Student: Which surface of the target does this nanobody cover?

Tutor: It lies across strands of the head-to-tail stopper from Acadianvirus, reaching nearby loops and a helix. The structures and binding effects are computed, not measured, and may be mistaken.

Student: Here is the target, possibly one domain of the protein: MKWHRDANGVYTSGPFTVQHHAHAGGFWTADGPHVKACSWPTKRQAQIDAGQAASARAADPNVTPVVGDVVMVSGTRRGQITAIMRGDREPLYCIVFARGRKLCLFRREIEVIVP

And the starting nanobody: QVQLQESGGGLVQAGGSLRLSCAASGGDVEDKIMAWFRQAPGKAREFAAGIRPLGITTDYEDSVKGRFTISRDNAKNTMYLQMNSLKPEDTAVYYCAAVDTTYYGSGRSEKDYKYWGKGTQVTVSS

Modelled complex:
Amino acid sequence: MKWHRDANGVYTSGPFTVQHHAHAGGFWTADGPHVKACSWPTKRQAQIDAGQAASARAADPNVTPVVGDVVMVSGTRRGQITAIMRGDREPLYCIVFARGRKLCLFRREIEVIVP
Amino acid sequence: QVQLQESGGGLVQAGGSLRLSCAASGGDVEDKIMAWFRQAPGKAREFAAGIRPLGITTDYEDSVKGRFTISRDNAKNTMYLQMNSLKPEDTAVYYCAAVDTTYYGSGRSEKDYKYWGKGTQVTVSS
Repeated sequence: MKWHRDANGVYTSGPFTVQHHAHAGGFWTADGPHVKACSWPTKRQAQIDAGQAASARAADPNVTPVVGDVVMVSGTRRGQITAIMRGDREPLYCIVFARGRKLCLFRREIEVIVP
Repeated sequence: QVQLQESGGGLVQAGGSLRLSCAASGGDVEDKIMAWFRQAPGKAREFAAGIRPLGITTDYEDSVKGRFTISRDNAKNTMYLQMNSLKPEDTAVYYCAAVDTTYYGSGRSEKDYKYWGKGTQVTVSS
């Protein structure tokens, strides 16, 4: 699971964030789909919490994708969901791949993976 | 500006096979929904088979299911239609068509598609 630190010191990986809170002696939180709502003493503990949620989501072939999810397409292409288009039919998941290529695919055409 | 060119049409006896090709130029079709339509003499142009990006999902009109196979080779920027067990009623001009995956339609209506080839004649004799 790869983490990226932004200009505000917030760590992101796919749909997950890990953030420090300086008040009350300092603590870390993880946020994202299926993350437990807990505070942690360390960044690593918050990242492990997010990683367990990520692994549980990737193990469930029926999980509902969210914006930010990293996906595998056709077993060979890794991309990230940037938007979900709704209509009176099944949702389309808009995915950005390497070099900016974009596809909008159905749930059955993608596999949610660990970021 | 994608341009589509069909090939592989011709005359074949009933029970025979043909393989149609649709070569694309001027842009990649890897990210497009693609389809074959056909127009029999005196009839409207109608959906025959469709394929989504990467070849994962296919769709067939009932009268061709089990006899026709749509496929694509994105490395060659080409879509194919393998037509087996051909019948005289399969006689038509066959057209390839394409549209971007951001389009939200059934994929079965000719109005769903933006890019069209010029067509290739398939004639199935008794």

Numbering runs sequentially along each chain, not by an antibody scheme. What does the binder mutation D31→N do in CDR1?

Tutor: It is expected to reduce affinity. D31 rests against target L103, whereas the mutant has no reliable pose. That contact doesn't explain why a similarly sized amide fares worse.

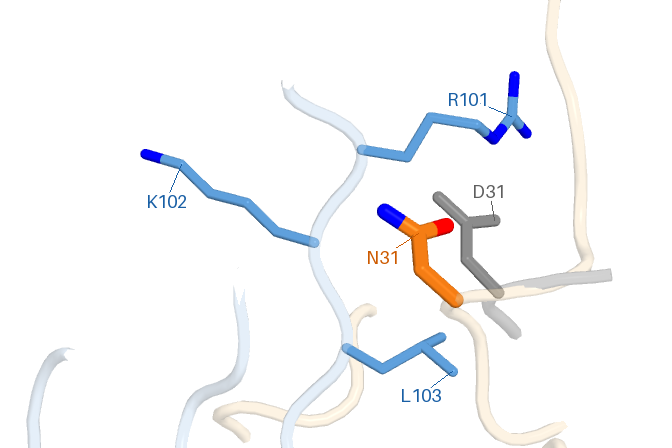
D31→N near target R101, K102 and L103, with the old side chain gray, the new one orange and target residues blue. Throughout, dashed lines are the polar contacts of just the one model drawn; a bond that most other predictions lack is treated as absent in the text.

Student: What about P53→K, in CDR2?

Tutor: This mutant is less likely to bind, by the model. P53 touches target L105, and with lysine the binder's placement becomes uncertain. A flexible, charged chain may be a poor substitute for a rigid ring beside leucine.

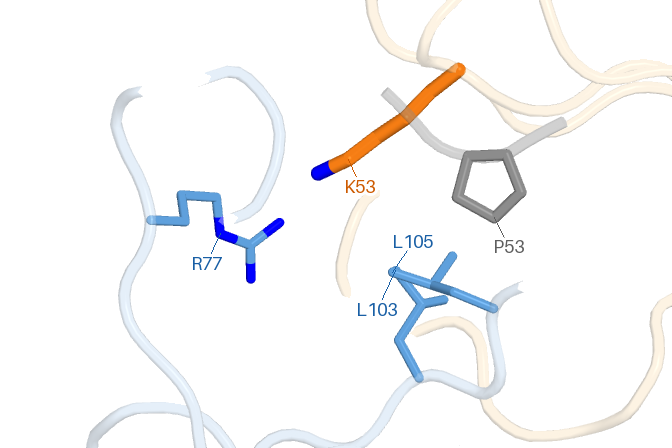
P53→K with target R77, L103 and L105.

Student: And next door, L54→N?

Tutor: It underperforms in silico. L54 lies against target V73 and R77, and no convincing complex emerges with asparagine. The shorter, polar group probably cannot replace leucine's hydrophobic packing.

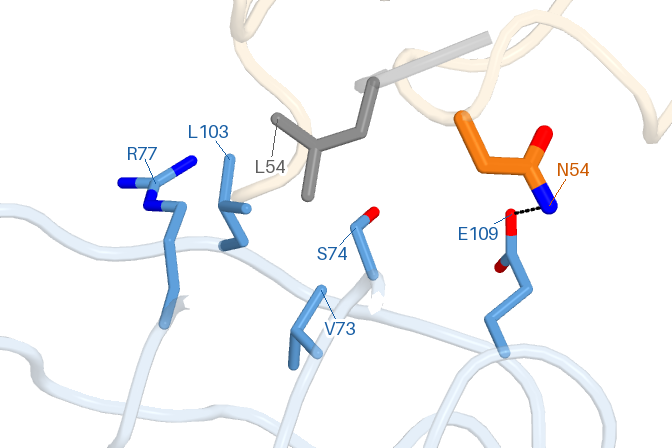
L54→N among target V73, S74, R77, L103 and E109.

Student: How does T101→G fare in CDR3?

Tutor: It is predicted to strengthen binding, and this mutant becomes the parent, the design that further mutations build on. T101 touches target C104 and hydrogen-bonds to its backbone; glycine makes a backbone-to-backbone bond there. Binder T102 gains contact with target K102, although R52 and P53 lose packing against target E109 and L105, respectively. Removing the side chain may let the backbones pair more comfortably.

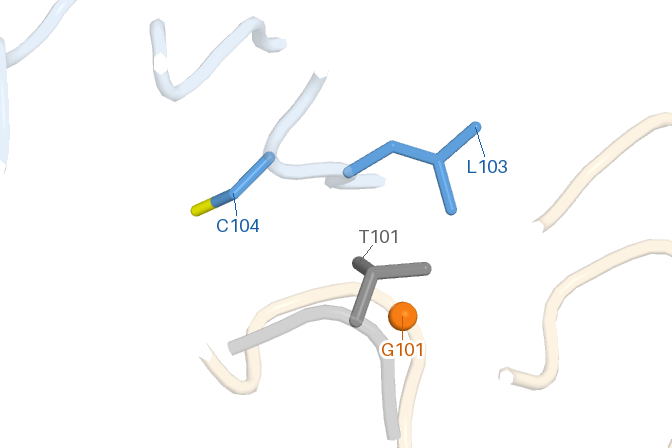
T101→G beside target L103 and C104.

Student: What happens with S106→V?

Tutor: The mutant is predicted to bind more weakly. In the parent, S106 hydrogen-bonds to target D88 through both backbone and side chain. Valine, lacking the hydroxyl, holds no lasting contact. Binder L54 also changes partners, and binder R52 loses its salt bridge to target E109, so the cost may be spread across the interface.

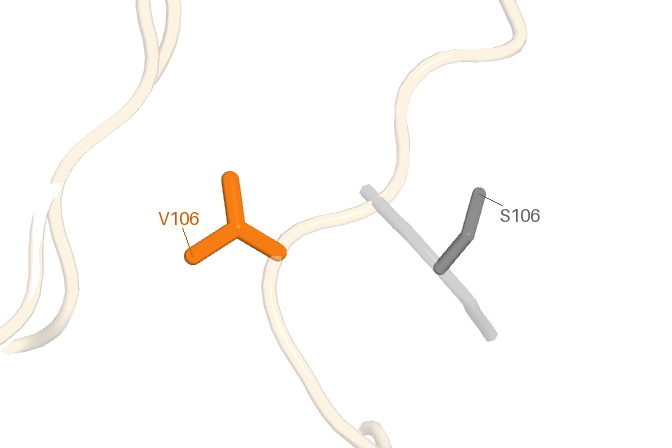
S106→V, with the old binder laid onto the new pose and no target residue close enough to draw.

Student: And I56→T + G101→N together?

Tutor: They are expected to reduce affinity sharply. The parent's I56 leans on target E109 and its G101 pairs with target C104, but the mutant cannot be placed with confidence. Lost hydrophobic packing or crowding at the paired backbones could be responsible.

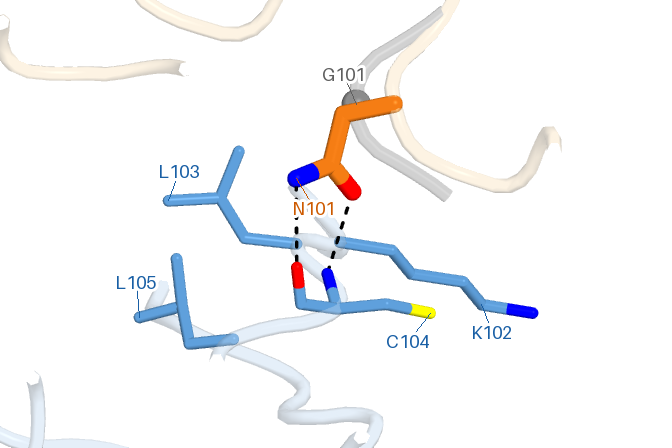
G101→N with target K102, L103, C104 and L105.

Student: What of R52→V + G101→L?

Tutor: That pair underperforms badly in silico, leaving no trustworthy pose. Binder R52 bonds to the target's C104 backbone, touches its F106 and forms a salt bridge with its E109. Valine has neither that reach nor that charge, and leucine may obstruct the backbone pairing at 101. Their effects can't be separated.

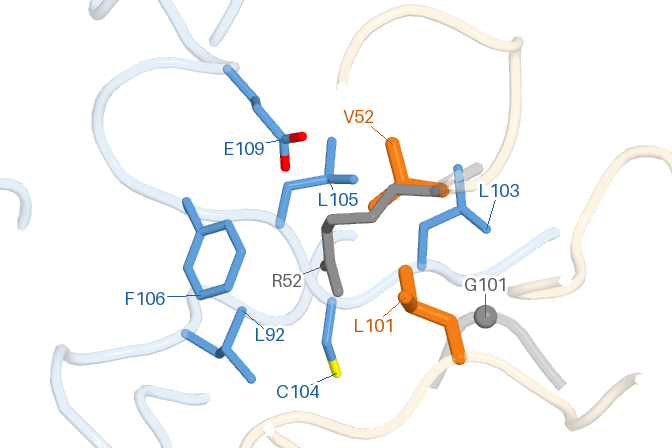
R52→V + G101→L laid onto the earlier design's pose, with target L92, L103, C104, L105, F106 and E109.

Student: Back in CDR1, what does D31→S + K32→M do?

Tutor: This mutant is predicted to bind more tightly and becomes the parent. D31, which by now has a salt bridge to target R101 as well as touching L103, gives way to a serine that hydrogen-bonds to R101. Binder E30 picks up a salt bridge to that arginine, and binder R52 regains packing against target E109. Neither residue at 32 keeps a steady contact, but neither mutation can take sole credit.

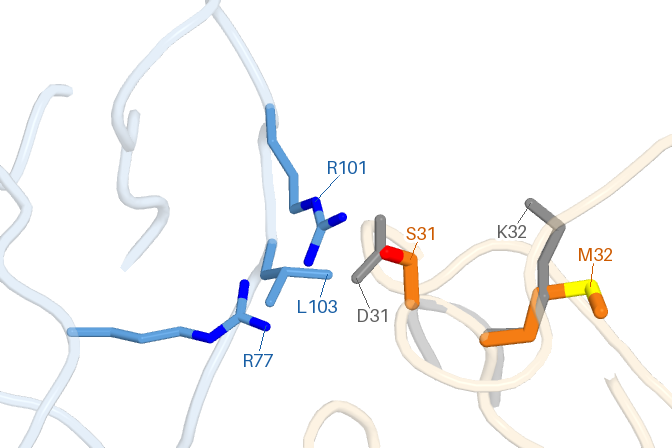
D31→S + K32→M with target R77, R101 and L103.

Student: How about L54→M + Y103→F?

Tutor: The pair is predicted to weaken binding. Methionine meets target V73, R77 and L103 just as leucine does, and either ring at binder position 103 only grazes target L92. The contacts leave this result unexplained.

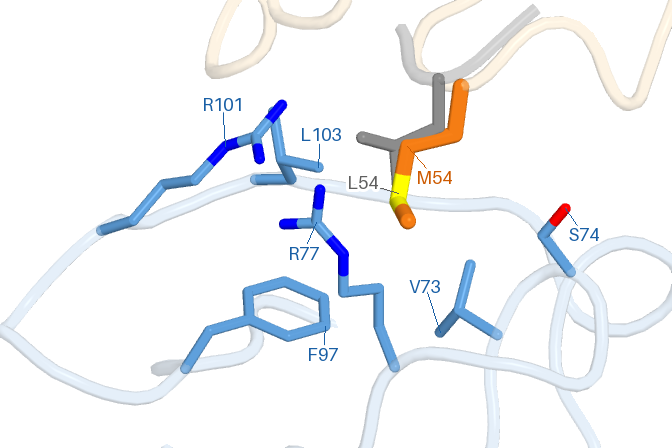
L54→M among target V73, S74, R77, F97, R101 and L103.

Student: And P53→R?

Tutor: By the model, it is far less likely to bind. P53 sits against target L103 in this parent, and the mutant's position is unresolved. As with lysine, a long cationic chain seems ill suited here, and the loop may need proline's rigidity.

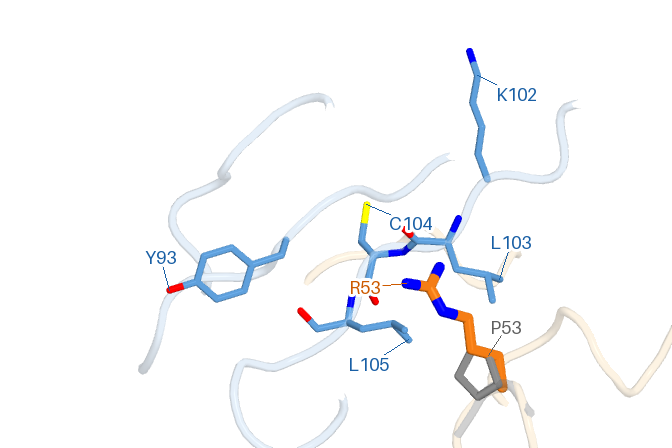
P53→R laid onto the earlier design's pose, with target Y93, K102, L103, C104 and L105.

Student: What does L54→R give?

Tutor: It is predicted to bind much more weakly. Leucine nestles among target V73, R77 and L103, while arginine yields no dependable complex. It would bring positive charge to a largely hydrophobic patch beside another arginine, which is plausibly unfavorable.

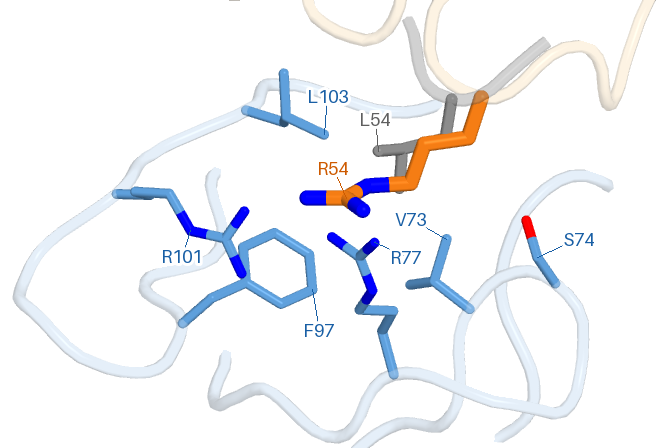
L54→R among target V73, S74, R77, F97, R101 and L103.

Student: And I56→M + G105→P?

Tutor: This mutant underperforms heavily in silico, with no clear docking position. In the parent, I56 fits against target V73, L105 and E109, and G105 just brushes target D88. Methionine may fit less well, or proline may distort CDR3; either could be the cause.

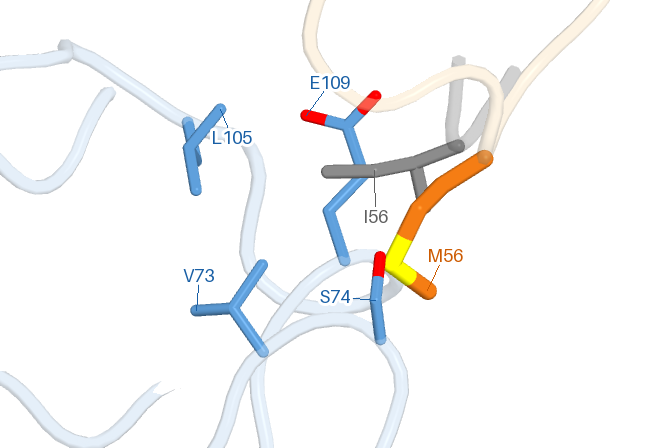
I56→M with target V73, S74, L105 and E109.

Student: What about Y104→F?

Tutor: Predicted affinity is about the same, so the parent keeps tyrosine. Both rings lie against target M85 and L92, and binder P53 gains contact with target L105. The hydroxyl appears dispensable in this parent.

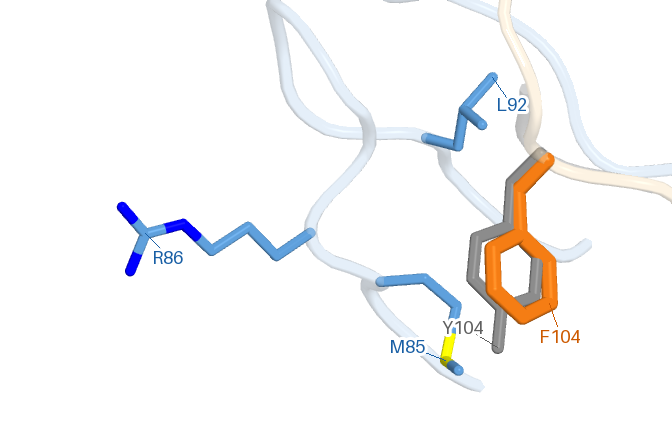
Y104→F beside target M85, R86 and L92.

Student: How does S31→V compare?

Tutor: It performs much like the parent in silico, and serine stays. Valine trades the hydrogen bond to target R101 for packing against R101 and L103, while binder E30 loses its bridge to R101. The gains and losses may cancel.

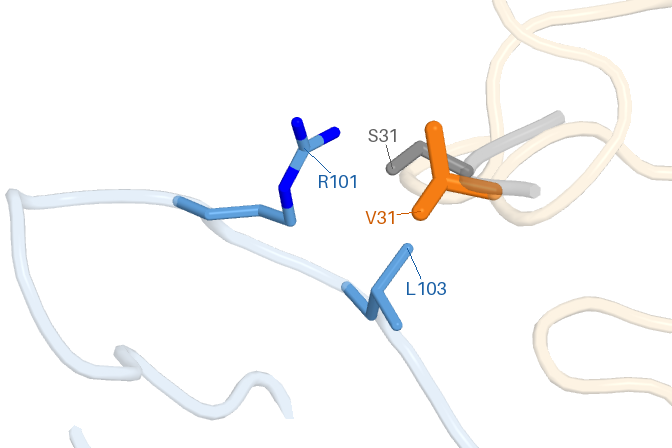
S31→V beside target R101 and L103.

Student: And S31→W?

Tutor: It is expected to enhance affinity and is kept. In place of serine's hydrogen bond, tryptophan spreads across target R77, F97, R101 and L103, and binder T102 also gains contact with that leucine. Binder E30 again loses its bridge to target R101. The broad indole probably more than repays this by covering hydrophobic side chains and arginine stems, some beyond valine's reach.

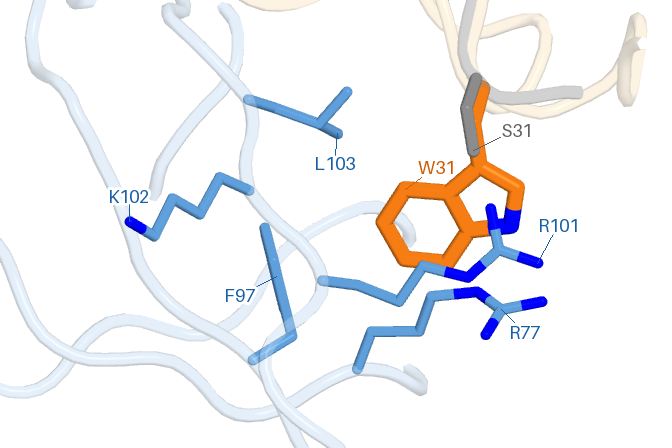
S31→W with target R77, F97, R101, K102 and L103.

Student: Which design comes out best overall?

Tutor: The one carrying D31→W + K32→M + T101→G. It is predicted to bind far more tightly than the start, with moderate confidence in the modelled interface.

Its sequence is: QVQLQESGGGLVQAGGSLRLSCAASGGDVEWMIMAWFRQAPGKAREFAAGIRPLGITTDYEDSVKGRFTISRDNAKNTMYLQMNSLKPEDTAVYYCAAVDGTYYGSGRSEKDYKYWGKGTQVTVSS

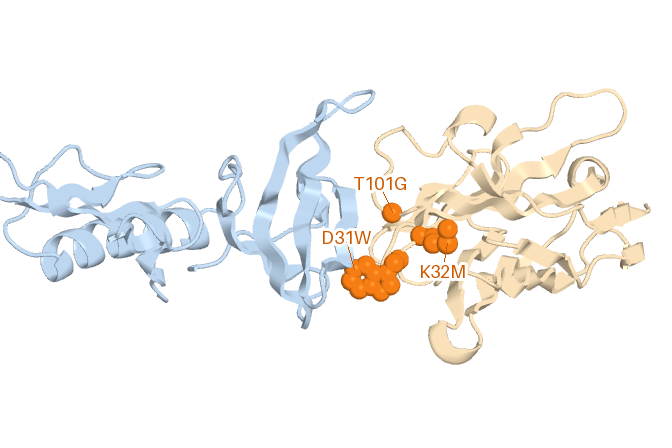
The whole final complex, target pale blue and binder pale orange, with side chains that differ from the start as orange spheres.

Student: So what does this target want from a binder?

Tutor: The predictions favor hydrophobic cover around target L103: a large aromatic at binder position 31, proline at 53 and leucine at 54, with I56 against nearby target V73 and L105. They favor glycine at 101, pairing with the target's C104 backbone, and tyrosine or phenylalanine at 104, over target M85 and L92.

Polar contacts surround this core. Binder D28 and E30 pair with target R101 and R77, binder R52 and T57 engage target E109, and binder S106 bonds to target D88.

The predictions disfavor positive charge at binder positions 53 and 54, asparagine at 31 or 54, and valine at 106. Replacing R52, I56 or G105, or putting asparagine or leucine at 101, also looks risky, though that evidence comes only from paired mutations.